The target is the archaeal UPF0235 protein EYG25_03725.

Target sequence: MAGAALQAIEGGTLLTLRVAPGASRDALGEFNEWRGALAVRVSTPASSGRANRALLKLLERELRLEPGSAELLCGHRSRSKQVRLPLPYDEATNRLAEALR

Starting minibinder: SLERRRRRALRLVNRVYRRYDDSDPTEAAVLRLLRDAAGDDAELAAFFDRLERLDGDRRYEEFQRVESESFFARIERVAERVLR

The predicted pose of the binder on its target:
Amino acid sequence: MAGAALQAIEGGTLLTLRVAPGASRDALGEFNEWRGALAVRVSTPASSGRANRALLKLLERELRLEPGSAELLCGHRSRSKQVRLPLPYDEATNRLAEALR
Amino acid sequence: SLERRRRRALRLVNRVYRRYDDSDPTEAAVLRLLRDAAGDDAELAAFFDRLERLDGDRRYEEFQRVESESFFARIERVAERVLR
């Protein structure tokens, strides 16, 4: 499940996201296995820098990362985003599974 | 391995989806692009036609039924053609 959205890369683990704007609060959603992405809901418009910062903070909180340690690699103006997590693949998988319980 | 090839093929198909995410296309529209790019590869075109008629969970299941590395290679080439 989680493995479809996660890929080991140099410097950590790549997480592929699809962001849905307009939610009442920021939250992780469900995996979409066909799309290979984790859905994430945000309350801020998805194409803004504020929304990107809110997304990274959500991931850092939910995955227990150091603040500022998640990095948006691409999709800055897109609903589809790819984020580097500063974790080995297995650890990223475990923490994401815990967060989605 | 077969599973590694399957995973790579799906990632390339999803790069096509991501390229068009902000255009607000239906998922069917992306599958039609892939079908058209299949050209005269009738087996591959039929495969994309079948996926177009399914929804997300059933598309994934149908994709998982492919057990041919050469078929995944053909999917990859078509996806790369669309991406250029």

All structures and outcomes here were computed, and none comes from a binding measurement.

The first trial was Arg18→Phe, and its predicted affinity came out ahead of the starting design's. This position on the binder's first helix had touched only target Ser80. The phenyl ring lay against Thr16, Cys74, Ser80, Lys81 and Gln82, a patch on the target's strands. Broader packing probably explained the gain, which came even though binder Asp21 lost its salt bridges to target Arg18 and Arg35. This variant became the reference, meaning the best design so far and the one the next mutation was made on and compared with.

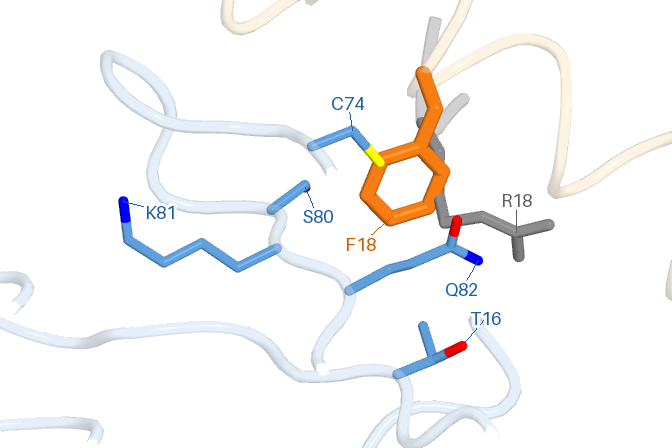
Arg18→Phe near target Thr16, Cys74, Ser80, Lys81 and Gln82, with the old binder laid onto the new pose, the old side chain gray, the new one orange and target residues blue. Dashes in these pictures mark polar contacts in a single prediction; the discussion ignores those that don't recur across predictions.

Asn14→Gln was likely beneficial for binding, according to the prediction. Also on the first helix, the asparagine had hydrogen-bonded to the backbone of target Trp34 and Arg35. Glutamine, one methylene longer, bonded to the backbone of Glu33 and Trp34 instead, and rested against Gly36 as well as Arg35. Binder Asp21 also recovered its salt bridge to target Arg18 and its hydrogen bond to Ser80, though some other loop contacts went. The extra reach may have let the helix sit more comfortably. Gln14 joined Phe18 in the reference.

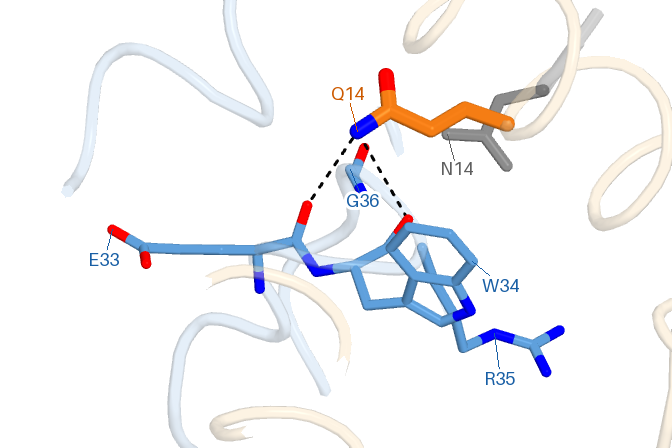
Asn14→Gln beside target Glu33, Trp34, Arg35 and Gly36.

Phe18→Gln was a probable impairment in the model. Of the strand patch the ring had covered, glutamine kept only target Thr16. A flexible amide was apparently a poor substitute for a broad, flat surface, and Phe18 stayed.

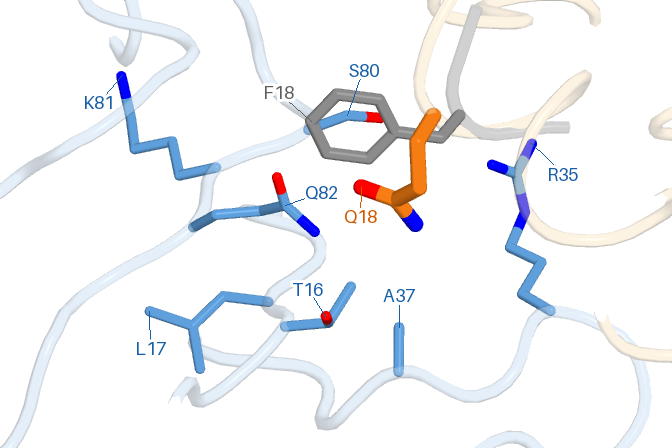
Phe18→Gln with target Thr16, Ser80, Lys81 and Gln82 among the residues shown.

Swapping in Phe18→Glu left a design predicted to bind more weakly than the reference. Glutamate only grazed target Thr16, Ser80 and Gln82, and formed no salt bridge with nearby Lys81. Binder Asp21 lost its links to target Arg18 and Ser80. New contacts, including one from binder Glu27 to target Arg18, evidently did not compensate.

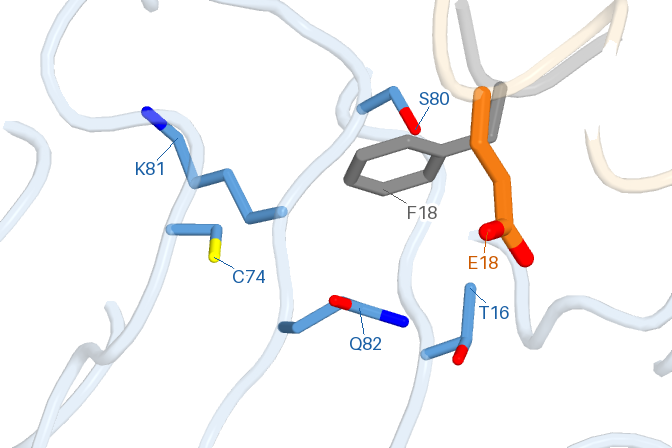
Phe18→Glu facing target Thr16, Cys74, Ser80, Lys81 and Gln82.

With Arg59→Ser, the modelled complex seemed far more loosely bound. Arg59, on the binder's fourth helix, had leaned on target Trp34. An arginine can cover an indole ring with its long chain and flat guanidinium group, which serine is too short to do. That was a plausible cause, but the variant could not be placed reliably on the target, so its contacts remained unknown. Arg59 was kept.

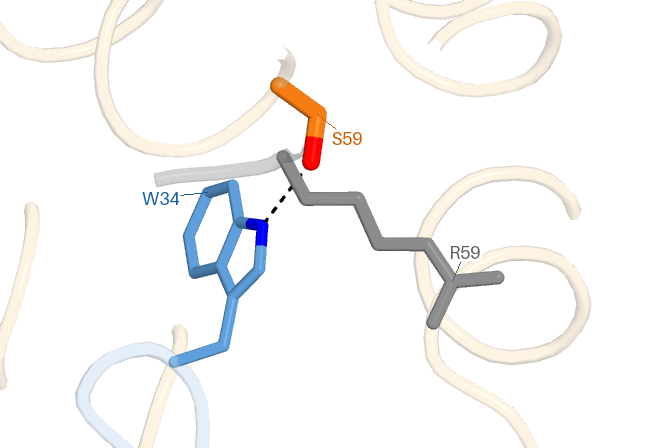
Arg59→Ser and target Trp34.

Phe18→Ala was expected to weaken the complex. The remaining methyl group hardly reached target Ser80, and binder Asp21 lost its hydrogen bond to that serine. Since alanine removed the ring without adding charge or polarity, this suggested that the ring itself contributed, and that the first trial had done more than get rid of an arginine.

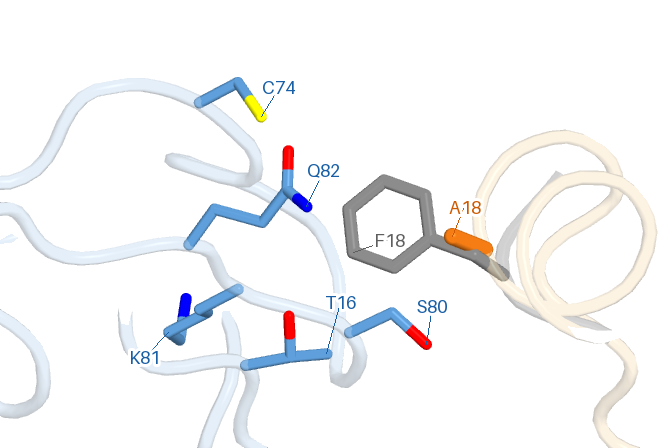
Phe18→Ala opposite target Thr16, Cys74, Ser80, Lys81 and Gln82.

The computed affinity of the Phe18→Tyr variant fell behind the reference. Tyrosine still packed against target Thr16 and Ser80 but gave up Cys74, Lys81 and Gln82. The binder's loop changed partners too: Asp21 let go of target Arg18 and Ser80, and it and Asp22 bonded to the target backbone from Gly75 to Arg77. The added hydroxyl may not have fitted where the plain ring lay.

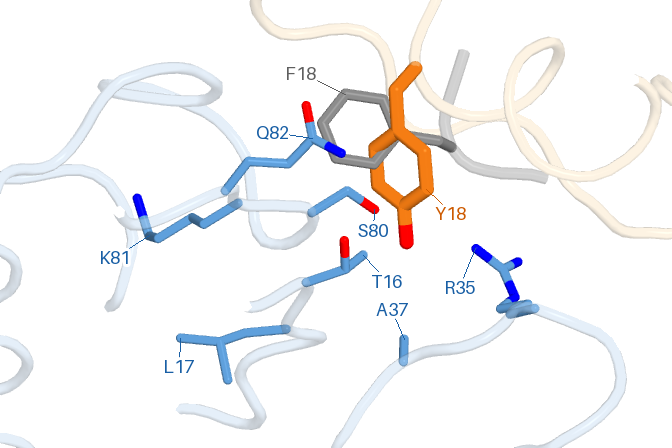
Phe18→Tyr with target Thr16, Ser80, Lys81 and Gln82 among the residues shown.

Asp21→Thr was predicted to be detrimental to binding. Asp21, in the loop after the binder's first helix, had combined a salt bridge to target Arg18 with a hydrogen bond to Ser80. Threonine kept the hydrogen bond but had no charge for the salt bridge, which was the likeliest cost. The reference kept its aspartate.

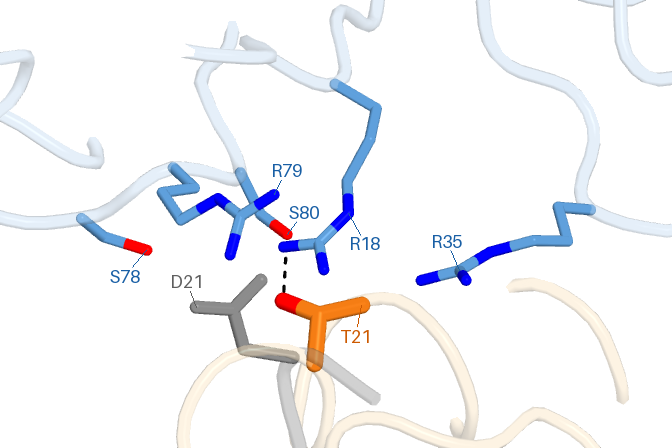
Asp21→Thr among target Arg18, Arg35, Ser78, Arg79 and Ser80.

Asp21→Glu was also modelled as a probable impairment. Glutamate formed salt bridges with target Arg18 and Arg35, and binder Asp22 gained one with Arg79, but the hydrogen bond to Ser80 disappeared. Extra charge pairs did not guarantee a better result. Perhaps only the shorter carboxylate could serve arginine and serine together.

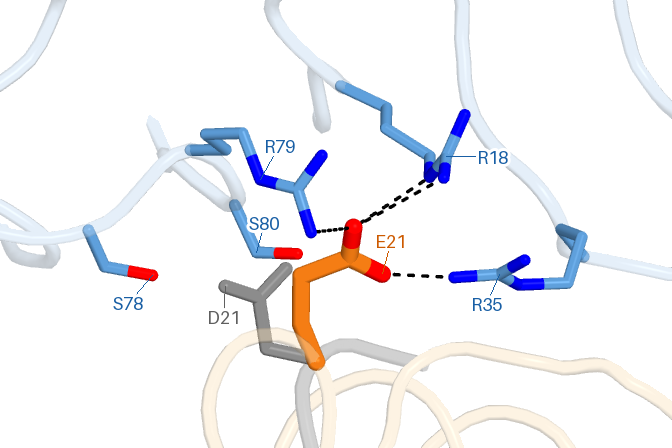
Asp21→Glu near target Arg18, Arg35, Ser78, Arg79 and Ser80.

Putting in Phe18→His gave a weaker predicted binder. The imidazole held on to target Ser80, Lys81 and Gln82 but missed Thr16 and Cys74. Like tyrosine, it covered only part of the patch, so being aromatic did not seem sufficient. Phenylalanine's size and nonpolar edge appeared to fit best, and it remained.

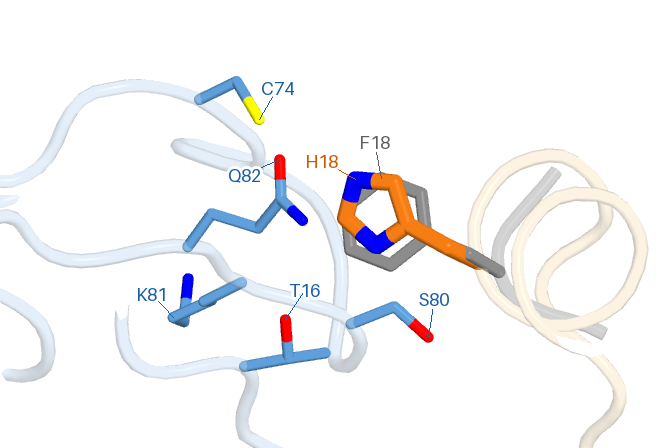
Phe18→His against target Thr16, Cys74, Ser80, Lys81 and Gln82.

With Asp21→Leu, the predicted complex looked much looser than the reference. Leucine is branched like aspartate, but it could make neither the salt bridge to target Arg18 nor the hydrogen bond to Ser80, and it only brushed the serine. It seemed to offer this polar site almost nothing in return.

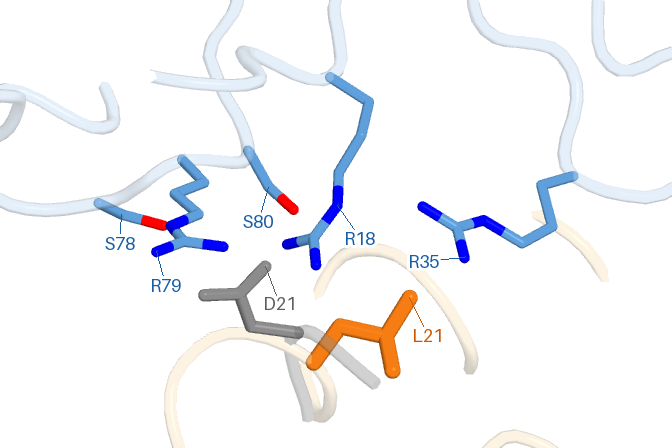
Asp21→Leu amid target Arg18, Arg35, Ser78, Arg79 and Ser80.

Asp21→Tyr was expected to weaken binding too. It lost the same polar contacts and made only glancing contact with target Ser80. Rings can stack on arginines, but no such packing appeared here. The contacts did not show why tyrosine cost less than leucine.

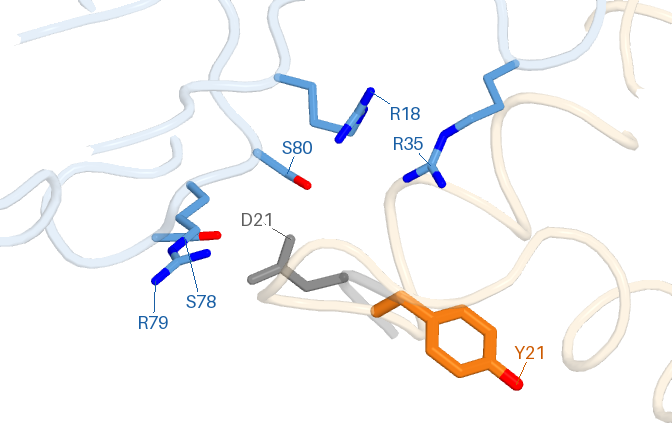
Asp21→Tyr beside target Arg18, Arg35, Ser78, Arg79 and Ser80.

For Asp21→Arg, predicted affinity came out about even with the reference. The reversed charge ended the salt bridge, and the arginine lay along target Ser78 and Ser80 instead. Meanwhile binder Asp24 took over the pairing with target Arg18, the Pro25 backbone bonded to Arg35, and Glu27 settled against Trp34. These replacements probably offset the loss, so a negative charge at this exact position was not indispensable. With no gain, Asp21 stayed.

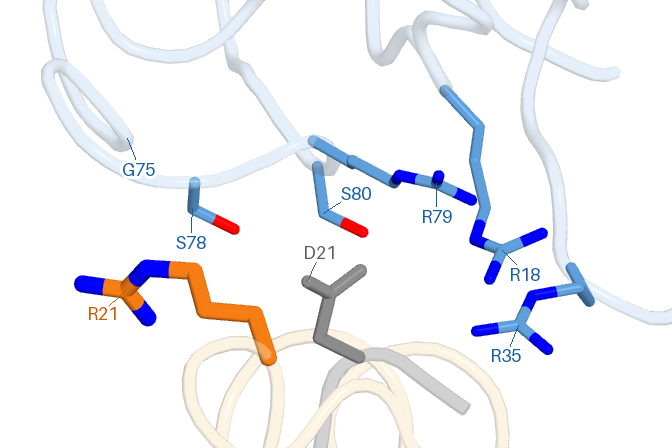
Asp21→Arg with target Arg18, Arg35, Gly75, Ser78, Arg79 and Ser80.

Ser23→Leu was likely neutral for binding in the model. This serine in the binder's loop had only skimmed target Arg18 and Arg79, and leucine found no lasting contact. Little was lost or gained, and the mutation was not carried forward.

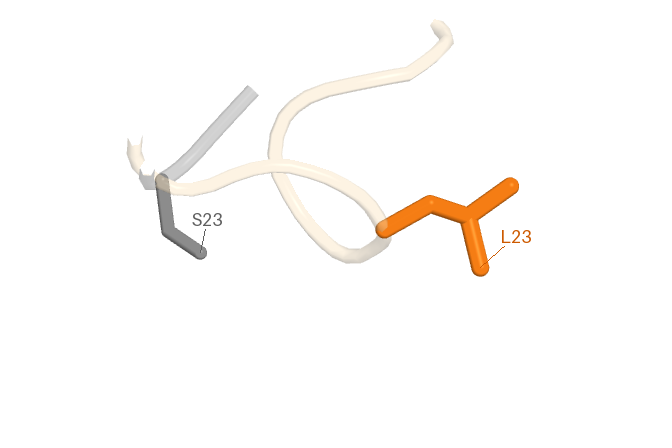
Ser23→Leu, with the old binder laid onto the new pose and no target residue near enough to draw.

Ser23→Asp was a probable wash by prediction. The aspartate did form salt bridges with target Arg18 and Arg79, where serine had hardly made contact. Exposed charge pairs often gain little over the interactions with water that they replace, which may have been the case here. Ser23 was retained.

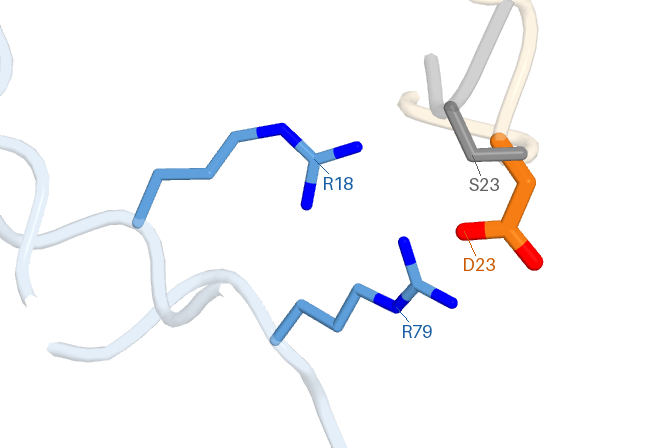
Ser23→Asp with target Arg18 and Arg79.

Swapping in Asp22→Tyr left an about equally good predicted binder. This loop residue had used its backbone to hydrogen-bond with target Arg18 and Arg35. With tyrosine, the backbone bonded to Arg18 and Arg79, and binder Tyr60 gained packing on Trp34. Contacts made through the main chain probably explained why so different a side chain was tolerated. The reference was unchanged.

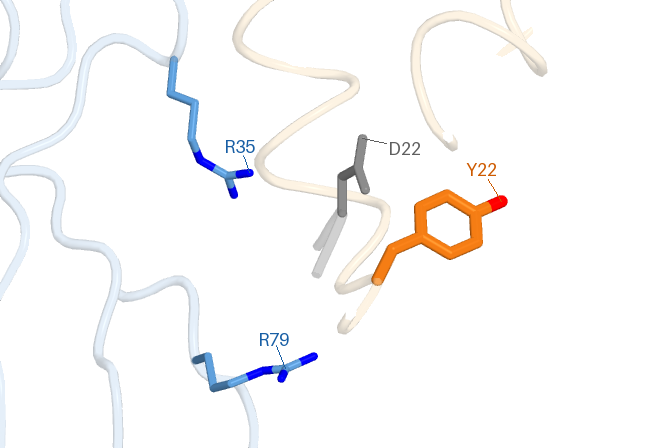
Asp22→Tyr near target Arg35 and Arg79.

With Tyr17→Leu, the modelled complex seemed more tightly bound. On the binder's first helix, the tyrosine had packed against target Trp34 and Arg35 and hydrogen-bonded to Trp34. Leucine gave up that bond but kept the packing, and its backbone bonded to Arg35. Binder Gln14 now touched Trp34, while the Asp21 backbone gained hydrogen bonds to target Ser78 and Arg79. A few contacts of binder Gln14 and Glu27 were lost, but the smaller side chain may have let helix and loop seat more closely. Leu17 entered the reference.

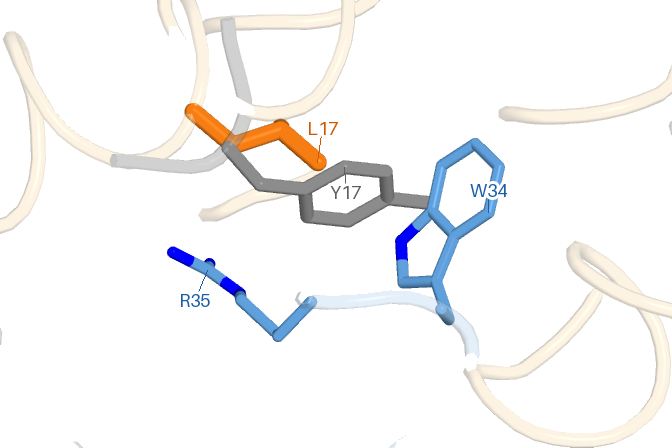
Tyr17→Leu beside target Trp34 and Arg35.

Asp21→Asn was expected to weaken the complex greatly. In the new reference, Asp21 had formed salt bridges with target Arg18, Arg35 and Arg79, plus hydrogen bonds along Ser78, Arg79 and Ser80. Asparagine kept only a backbone bond to Arg18 and a hydrogen bond and packing with Arg35. Binder Leu17 also lost its bond to Arg35. Because the shape barely changed, losing the carboxylate probably undid this network, and new hydrogen bonds from binder Asp22 did not rescue it. Asp21 was kept.

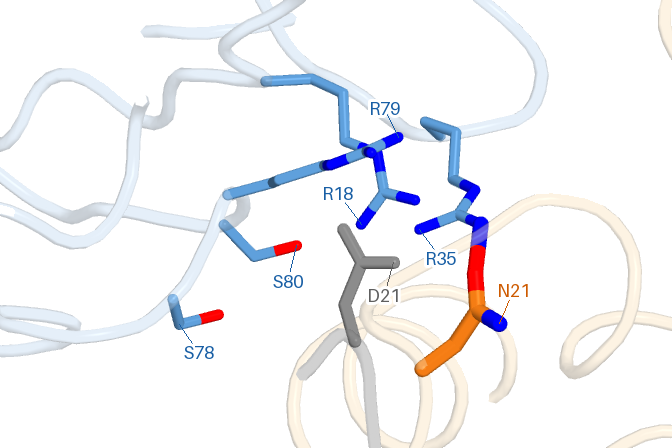
Asp21→Asn among target Arg18, Arg35, Ser78, Arg79 and Ser80.

The predicted affinity of the Tyr60→Asn variant came out far behind the reference. Tyr60, on the binder's fourth helix, had packed against target Glu33 and Trp34. Asparagine touched only Trp34, and binder Glu27 lost its own packing on that tryptophan. As with Arg59, shortening a large side chain next to Trp34 was costly, possibly because it opened up the enclosure around the indole. The mutation was dropped.

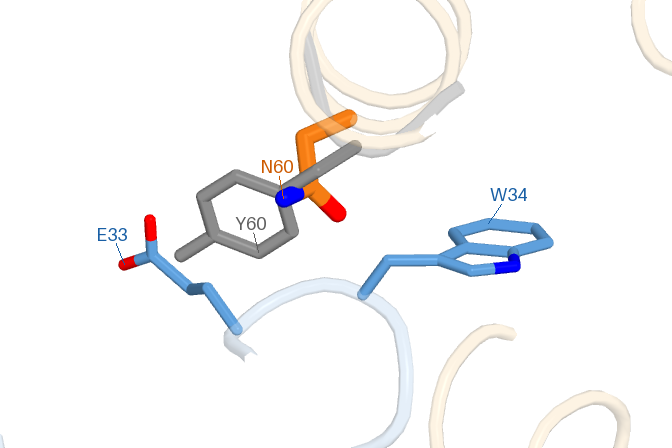
Tyr60→Asn with target Glu33 and Trp34.

The best design overall carried Asn14→Gln/Tyr17→Leu/Arg18→Phe. It was predicted to bind far better than the starting design, and its interface was modelled with confidence.

Final sequence: SLERRRRRALRLVQRVLFRYDDSDPTEAAVLRLLRDAAGDDAELAAFFDRLERLDGDRRYEEFQRVESESFFARIERVAERVLR

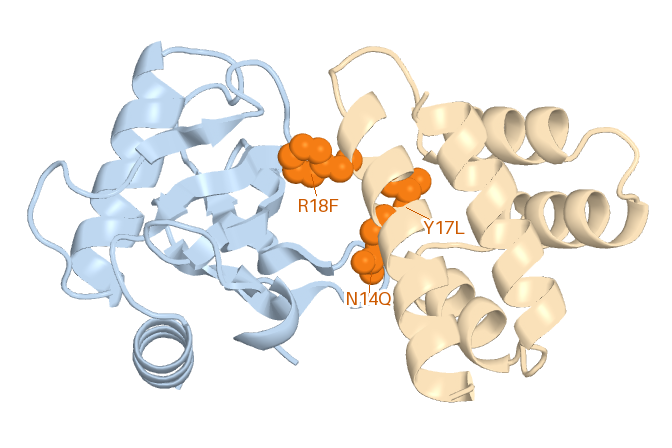
The whole final complex, with the target pale blue, the binder pale orange and the side chains that differ from the start as orange spheres.

Above all, the predictions favored a binder that enclosed target Trp34. Binder Leu10, Val13, Gln14, Leu17, Glu27, Arg59, Tyr60 and Phe63 surrounded it, although positions 10, 13, 27 and 63 were never varied. Large side chains were preferred over small polar ones at 59 and 60, leucine over tyrosine at 17, and at 14 a glutamine that reached the backbone of target Glu33 and Trp34. On the strand patch around target Thr16, Cys74 and Ser80 to Gln82, phenylalanine at binder position 18 beat every smaller, more polar or charged residue tried.

Among target Arg18, Arg35, Arg79 and Ser80, the predictions favored a short carboxylate at binder position 21. Only arginine matched it, before Leu17 was introduced and with Asp24 taking over the salt bridge. Uncharged replacements there, especially leucine and asparagine, were the ones to avoid, along with the longer glutamate. Positions 22 and 23 tolerated the changes tried, and extra salt bridges from 23 brought no predicted benefit.